# Reviewing a minibinder against a Spirochaetales methyltransferase-related protein

An arginine on a helix stands out at this site, with aromatic, acidic and backbone groups of the starting binder gathered around it. The target is a methylated-DNA--protein-cysteine methyltransferase-related protein from Spirochaetales. All structures and binding outcomes here were computed, not measured.

Target sequence: MTELTARIIEEIRAVPPGRVASYGEIARRAGNPRGARQVVRVLHSYSASCNLPWHRILGKDGKIRLPPGGGLEDQAALLSGEGIELKVSRNGEEIRVDMGRYGGITP

Starting minibinder: MKLSEKFFEFLAERFGTQEAIFMFLYFIEFLSEVTGDESVEIDDFTPEELAKILSGEDFFGGGDEEDEEFAEKLLSAAKEFLEKEIKQ

Predicted structure:
């Protein structure tokens, strides 16, 4: 595990239940401001072995990007179970987190 | 069925659902970074447009070399998927 990867893991772990962070925010806090894709690679490689809260990491606009039947409902259920209110579109196919309300990493 | 849903199913059939989740998220972050659009969606593009973006941009991005195989497998699969969609 590289030093950069270890810093990314630490920043992901810093997101407590009931809070969220963007991939870009995690990357910036870890010292690689253009490393949003690297955050996804770290979640892929280490989420299971390190029990990382992958569901708390979203895009900056707060939209759950996974498709219906392809993880959308799973991520939404995990976030809702932590007390996060979800904004659901009229047709029920778009689900968003208010990043202003639930965003930020506090120790 | 939407292009994004077809792509997710293609990835899930090849790699399993959990792998497909991370591959799908990686692809979205790639598109966001290369377009500069934080609200970008796969369904904003035709298969031809996505194939052009893949051929013209740095898919691997910055960071260290950990898990480069993940991005390599995704790139290969995405090219295959899009070639099939274009030939339809």
């Amino acid at each position: 595990m590289t030093e950069l990867t270890a810093r990314i893991i630490e920043e992901i772990r810093a997101v407590p239940p009931g809070r969220v962070a963007s991939y870009g925010e995690i990357a910036r806090r870890a010292g690689n401001p253009r490393g949003a894709r690297q955050v996804v690679r770290v979640l892929h490689s280490y989420s299971a072995s390190c029990n990382l809260p992958w569901h708390r990491i979203l895009g900056k606009d707060g939209k759950i990007r996974l498709p219906p039947g392809g993880g959308l409902e799973d991520q939404a259920a995990l976030l809702s179970g932590e007390g996060i209110e979800l904004k659901v579109s009229r047709n029920g196919e778009e689900i968003r987190v208010d990043m202003g309300r639930y965003g930020g990493i506090t120790p | 069925m939407k292009l994004s849903e077809k792509f997710f199913e293609f990835l899930a059939e090849r790699f399993g659902t959990q792998e497909a989740i991370f591959m799908f998220l990686y692809f979205i972050e790639f598109l966001s970074e290369v377009t500069g659009d934080e609200s970008v969606e796969i369904d904003d593009f035709t298969p031809e447009e996505l194939a052009k973006i893949l051929s013209g941009e740095d898919f691997f991005g910055g960071g260290d070399e950990e898990d480069e195989e993940f991005a390599e497998k995704l790139l290969s699969a995405a090219k295959e998927f899009l070639e099939k969609e274009i030939k339809q």

That arginine is the target's Arg37. Below, changed residues belong to the binder and their partners to the target. Each design was built on the running best.

## Ile21 to Thr, Val40 to Asp

Ile21 packed on Leu66, and Val40's backbone hydrogen-bonded to Arg65. With both changes, the complex was predicted to be about as stable as before, and neither was kept. Thr21 still touched Leu66. Asp40 formed a salt bridge with Arg65 but sat near the target's Asp61, so attraction and repulsion may have cancelled.

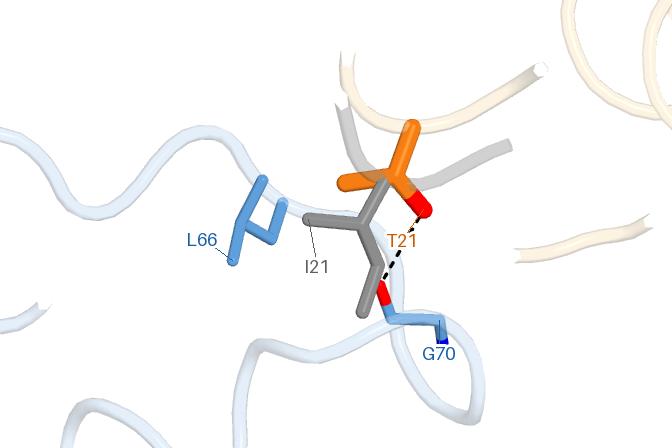
Ile21 to Thr beside Leu66 and Gly70, with the old side chain gray, the new one orange and target residues blue. Here and below, any dashes link polar atoms that lie close in one sampled model; only those that persist from model to model count as bonds in the text.

## Tyr26 to Leu, Glu38 to Asp

Tyr26 lay against Arg37, Val40 and Arg41; Glu38 paired with Lys60. Against the running best, this design likely lost on binding and was dropped. Both replacements kept those partners, so the contacts offered little explanation.

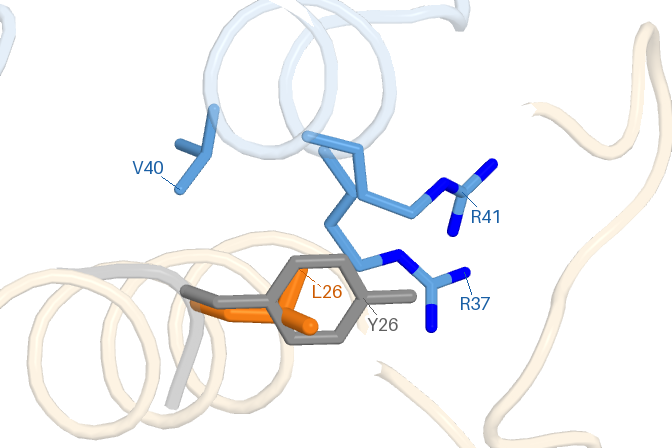
Tyr26 to Leu beside Arg37, Val40 and Arg41.

## Glu41 to Asp, Phe60 to Met

Glu41 formed a salt bridge with Lys63, while Phe60 only grazed Arg37. The variant was predicted to preserve affinity and was not adopted. Asp41 reached Lys63 and Arg65, and Met60 remained peripheral, suggesting tolerance for conservative changes here.

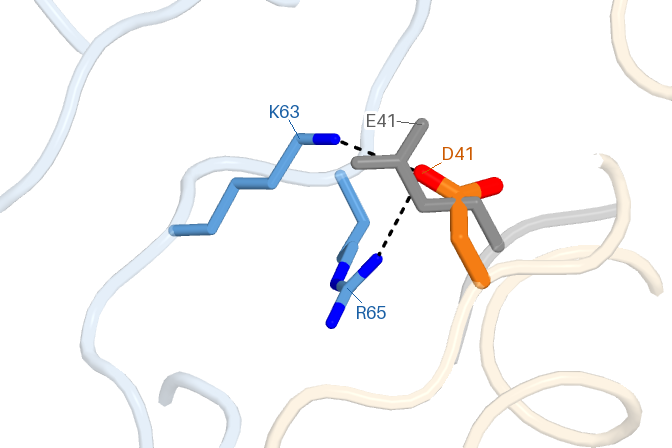
Glu41 to Asp beside Lys63 and Arg65.

## Glu19 to Asp, Glu38 to Asp

Glu19 packed against and hydrogen-bonded to His44; Glu38 paired with Lys60. Following these changes, the complex showed improved predicted binding and became the running best. Both aspartates kept those contacts. Shorter side chains may lose less freedom on binding, though the contacts revealed no clear cause.

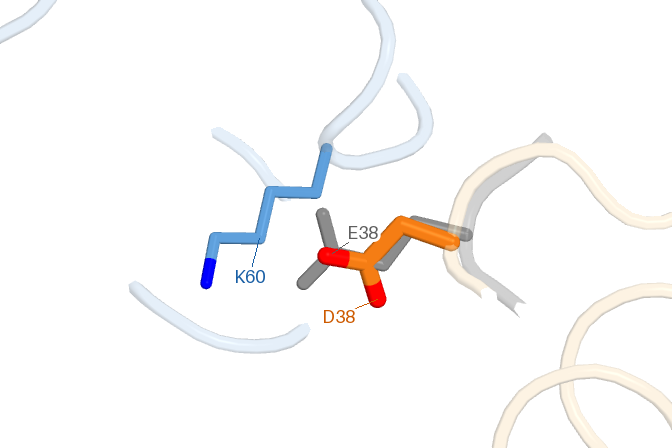
Glu38 to Asp beside Lys60.

## Tyr26 to His, Gly61 to Asp, Ala71 to Leu

Tyr26 now touched Arg37 and Val40, Gly61 skimmed the surface near Arg37, and Ala71 had no steady partner. This binder was predicted to outbind the running best and replaced it. His26 added a hydrogen bond to Arg41, Asp61 formed salt bridges with Arg37 and Arg41, and Leu71 brushed both. Polar partners probably suited these arginines, but no single change could be credited.

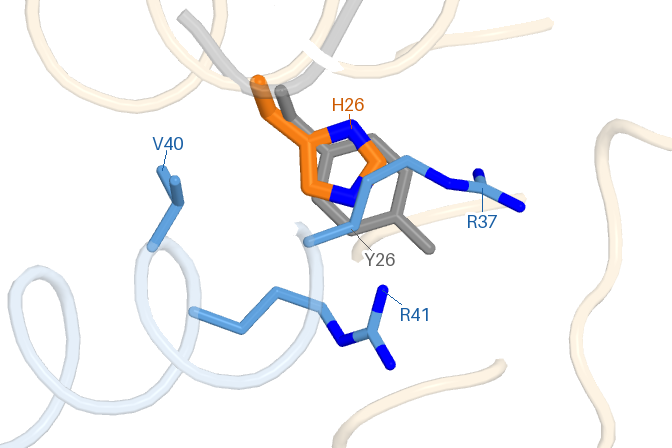
Tyr26 to His beside Arg37, Val40 and Arg41.

## Asp38 to Glu

Asp38 formed a salt bridge with Lys60. With glutamate restored, the modelled complex was about as stable, and Asp38 stayed. Glu38 made the same bridge. Either acid apparently served, pointing to Asp19 for the gain when both were introduced.

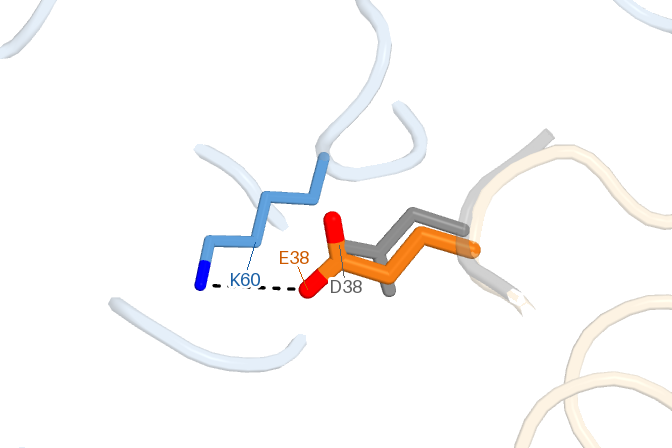
Asp38 to Glu beside Lys60.

## Asp61 to Asn

The binder's Asp61 bridged Arg37 and Arg41. Against the running best, asparagine likely lost heavily on binding and was discarded. Asn61 made only a backbone hydrogen bond to Arg37, and the binder's His26 lost Arg41. Since the side chains are similar in size, the missing charge was the probable cause.

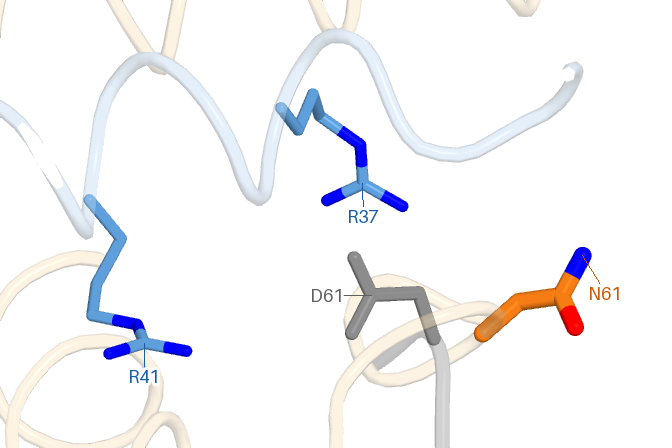
Asp61 to Asn beside Arg37 and Arg41.

## Glu5 to Ala, Phe24 to Gln, Glu41 to Leu

Glu5 grazed Pro67 and Pro68, Phe24 packed on Leu66 and Pro67, and Glu41 paired with Lys63 and Arg65. The variant had lower predicted affinity and was set aside. Ala5 and Gln24 had no steady contacts, and Leu41 scarcely reached Arg65. Lost nonpolar packing and lost salt bridges could both have contributed.

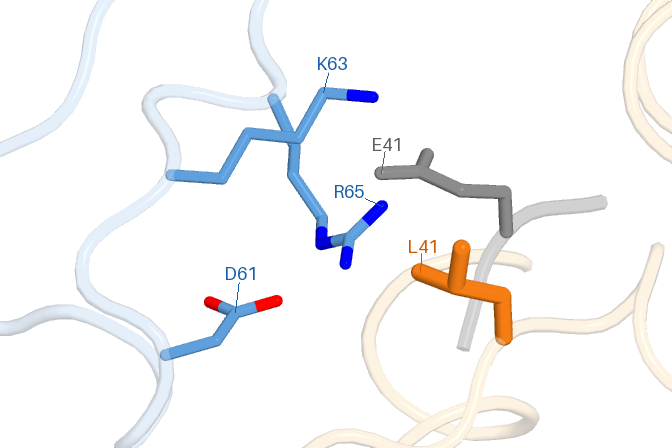
Glu41 to Leu beside the target's Asp61, Lys63 and Arg65.

## Phe22 to Tyr, Phe30 to Pro

Phe22 rested on Leu43 and His44, and Phe30 on Arg37. After these changes, predicted binding was severely impaired, and neither was retained. The binder could not be placed reliably, leaving no contacts to interpret. Proline may have disrupted the second helix, though tyrosine could not be cleared.

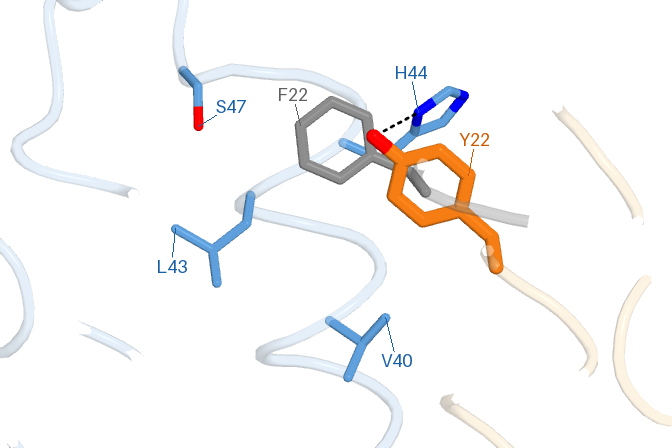
Phe22 to Tyr with Val40, Leu43, His44 and Ser47.

## Phe8 to Ile, Phe22 to Trp, Glu33 to Asn

Phe8 covered Pro67 and Gly70, Phe22 touched Leu43 and His44, and Glu33 paired with Arg37. This binder was expected to underperform the running best by far and was dropped. Trp22 additionally reached Val40, but Ile8 only skimmed Pro67 and Asn33 had no steady partner. Those losses, or tryptophan's bulk, may have been responsible.

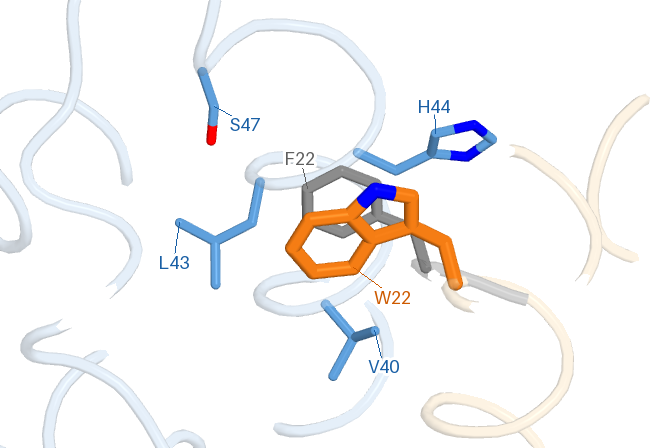
Phe22 to Trp beside Val40, Leu43, His44 and Ser47.

## His26 to Asp, Glu68 to Arg, Leu71 to Glu

His26 touched Arg37, Val40 and Arg41, Glu68 had no steady partner, and Leu71 brushed both arginines. With these changes, the complex was computed to be less stable, and the running best stood. Asp26 and Glu71 each bridged both arginines, while Arg68 stayed unengaged. However, position 26 lost Val40 and the binder's Glu33 lost Arg37, suggesting that crowded acids competed for the same partners.

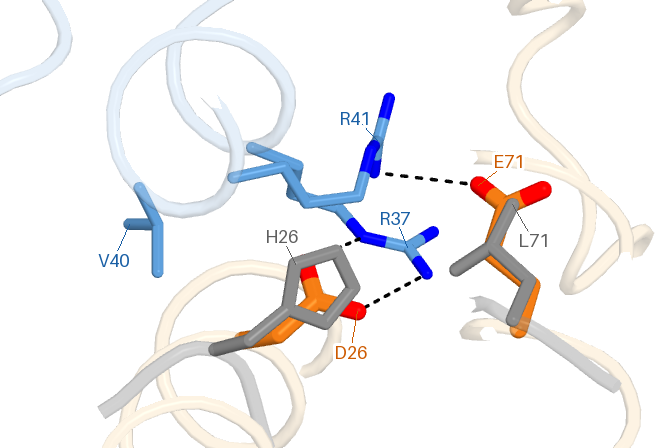
His26 to Asp and Leu71 to Glu beside Arg37, Val40 and Arg41.

## Phe22 to Tyr, Glu33 to Arg

Phe22 packed on Leu43 and His44; Glu33 paired with Arg37. Against the running best, this design likely bound far more weakly and was not kept. Tyr22 retained its partners, while Arg33 hydrogen-bonded to Arg34's backbone in place of the salt bridge. The binder's Phe30 also left Arg37. Charge reversal was a plausible cause, though the new hydroxyl may have contributed.

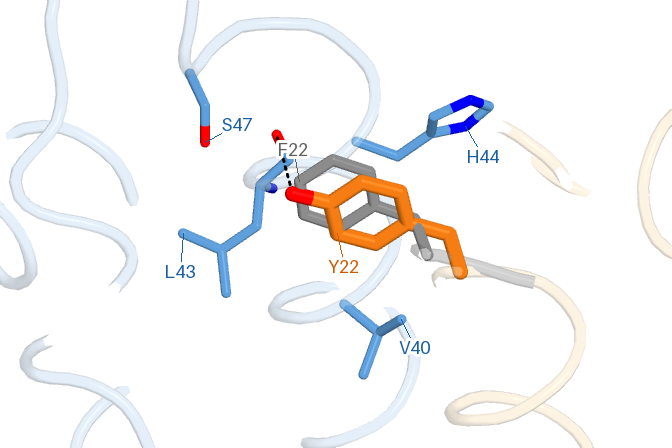
Phe22 to Tyr beside Val40, Leu43, His44 and Ser47.

## Ile28 to Ser

Ile28 packed on Arg65. The variant was predicted to enhance affinity and became the running best. Ser28 still touched Arg65, while the binder's Glu41 lost that arginine and approached the like-charged Glu94. These contacts did not explain the gain; perhaps a small polar residue accommodated Arg65 better.

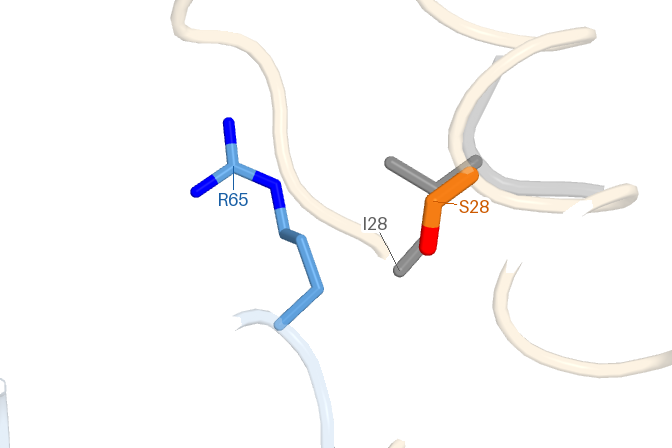
Ile28 to Ser beside Arg65.

## Leu71 to Tyr

Leu71 lightly touched Arg37 and Arg41. Following the change, modelled binding fell sharply, and leucine stayed. Tyr71 only grazed Arg41, and the binder lost hydrogen bonds from His26 to Arg41 and from Asp58's backbone to Arg37. The larger ring may have unsettled this cluster.

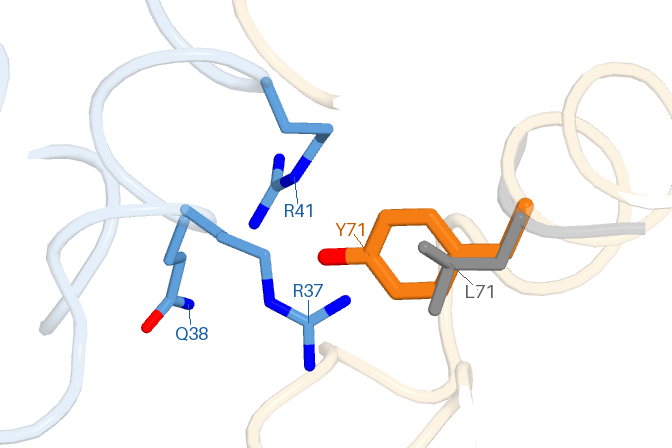
Leu71 to Tyr beside Arg37, Gln38 and Arg41.

## Phe30 to Gln

Phe30 packed on Arg37. The binder with glutamine was predicted to fall far short of the running best and was discarded. Gln30 still touched Arg37, but the backbones of the binder's Asp58 and Phe59 lost their hydrogen bonds to it. The aromatic ring probably held the arginine in position for that loop.

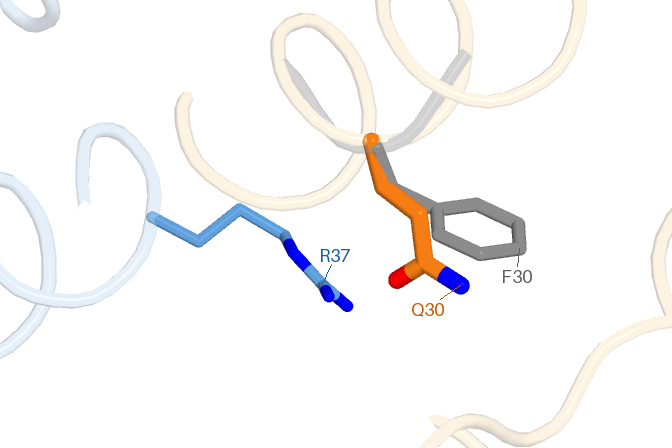
Phe30 to Gln beside Arg37.

## Asp19 to Asn, Asp61 to Glu

Asp19 hydrogen-bonded to His44, and Asp61 bridged Arg37 and Arg41. With both changes, the complex was predicted to be less stable, and neither was adopted. Asn19 kept its bond, but Glu61 made only a backbone hydrogen bond to Arg37. Position 61 seemed to need aspartate's length as well as its charge, although Asn19 may have shared the cost.

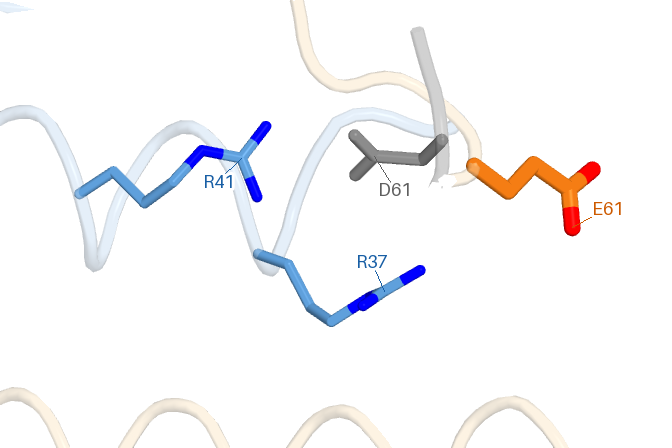
Asp61 to Glu beside Arg37 and Arg41.

## The final design and what the target wants

The best design carried Glu19 to Asp, Tyr26 to His, Ile28 to Ser, Glu38 to Asp, Gly61 to Asp and Ala71 to Leu. It was predicted to bind far better than the start, with a confidently modelled interface.

Final sequence: MKLSEKFFEFLAERFGTQDAIFMFLHFSEFLSEVTGDDSVEIDDFTPEELAKILSGEDFFDGGDEEDEEFLEKLLSAAKEFLEKEIKQ

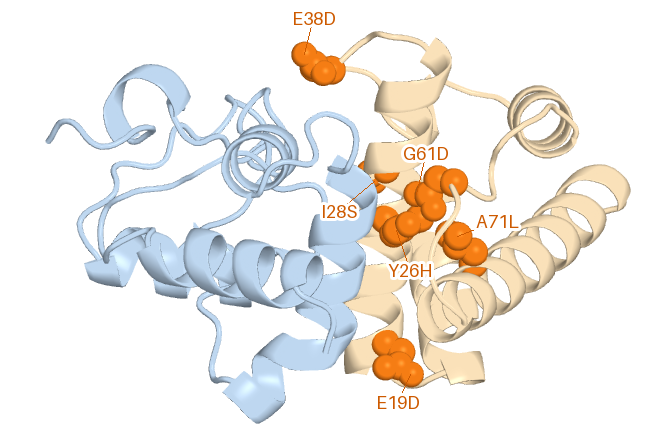
The final complex, target pale blue and binder pale orange, with side chains that differ from the start as orange spheres.

The predictions favored surrounding the target's Arg37 and Arg41 with complementary binder groups. The clearest needs were an aromatic ring at position 30 and a short acid at 61, supported by His26, Glu33 and the nearby loop backbone.

Elsewhere, they favored aspartate at 19 against His44, serine at 28 beside Arg65, and either acid at 38 and 41 facing Lys60 and Lys63. Phenylalanines at 8 and 24 covered the target's Leu66–Gly70 loop, and Phe22 covered Leu43 and His44. All three looked worth keeping, though none was changed alone.

The predictions argued against tyrosine at 71 and, less cleanly, against proline within the second helix, losing the acid at 33, or crowding more acids around Arg37 and Arg41.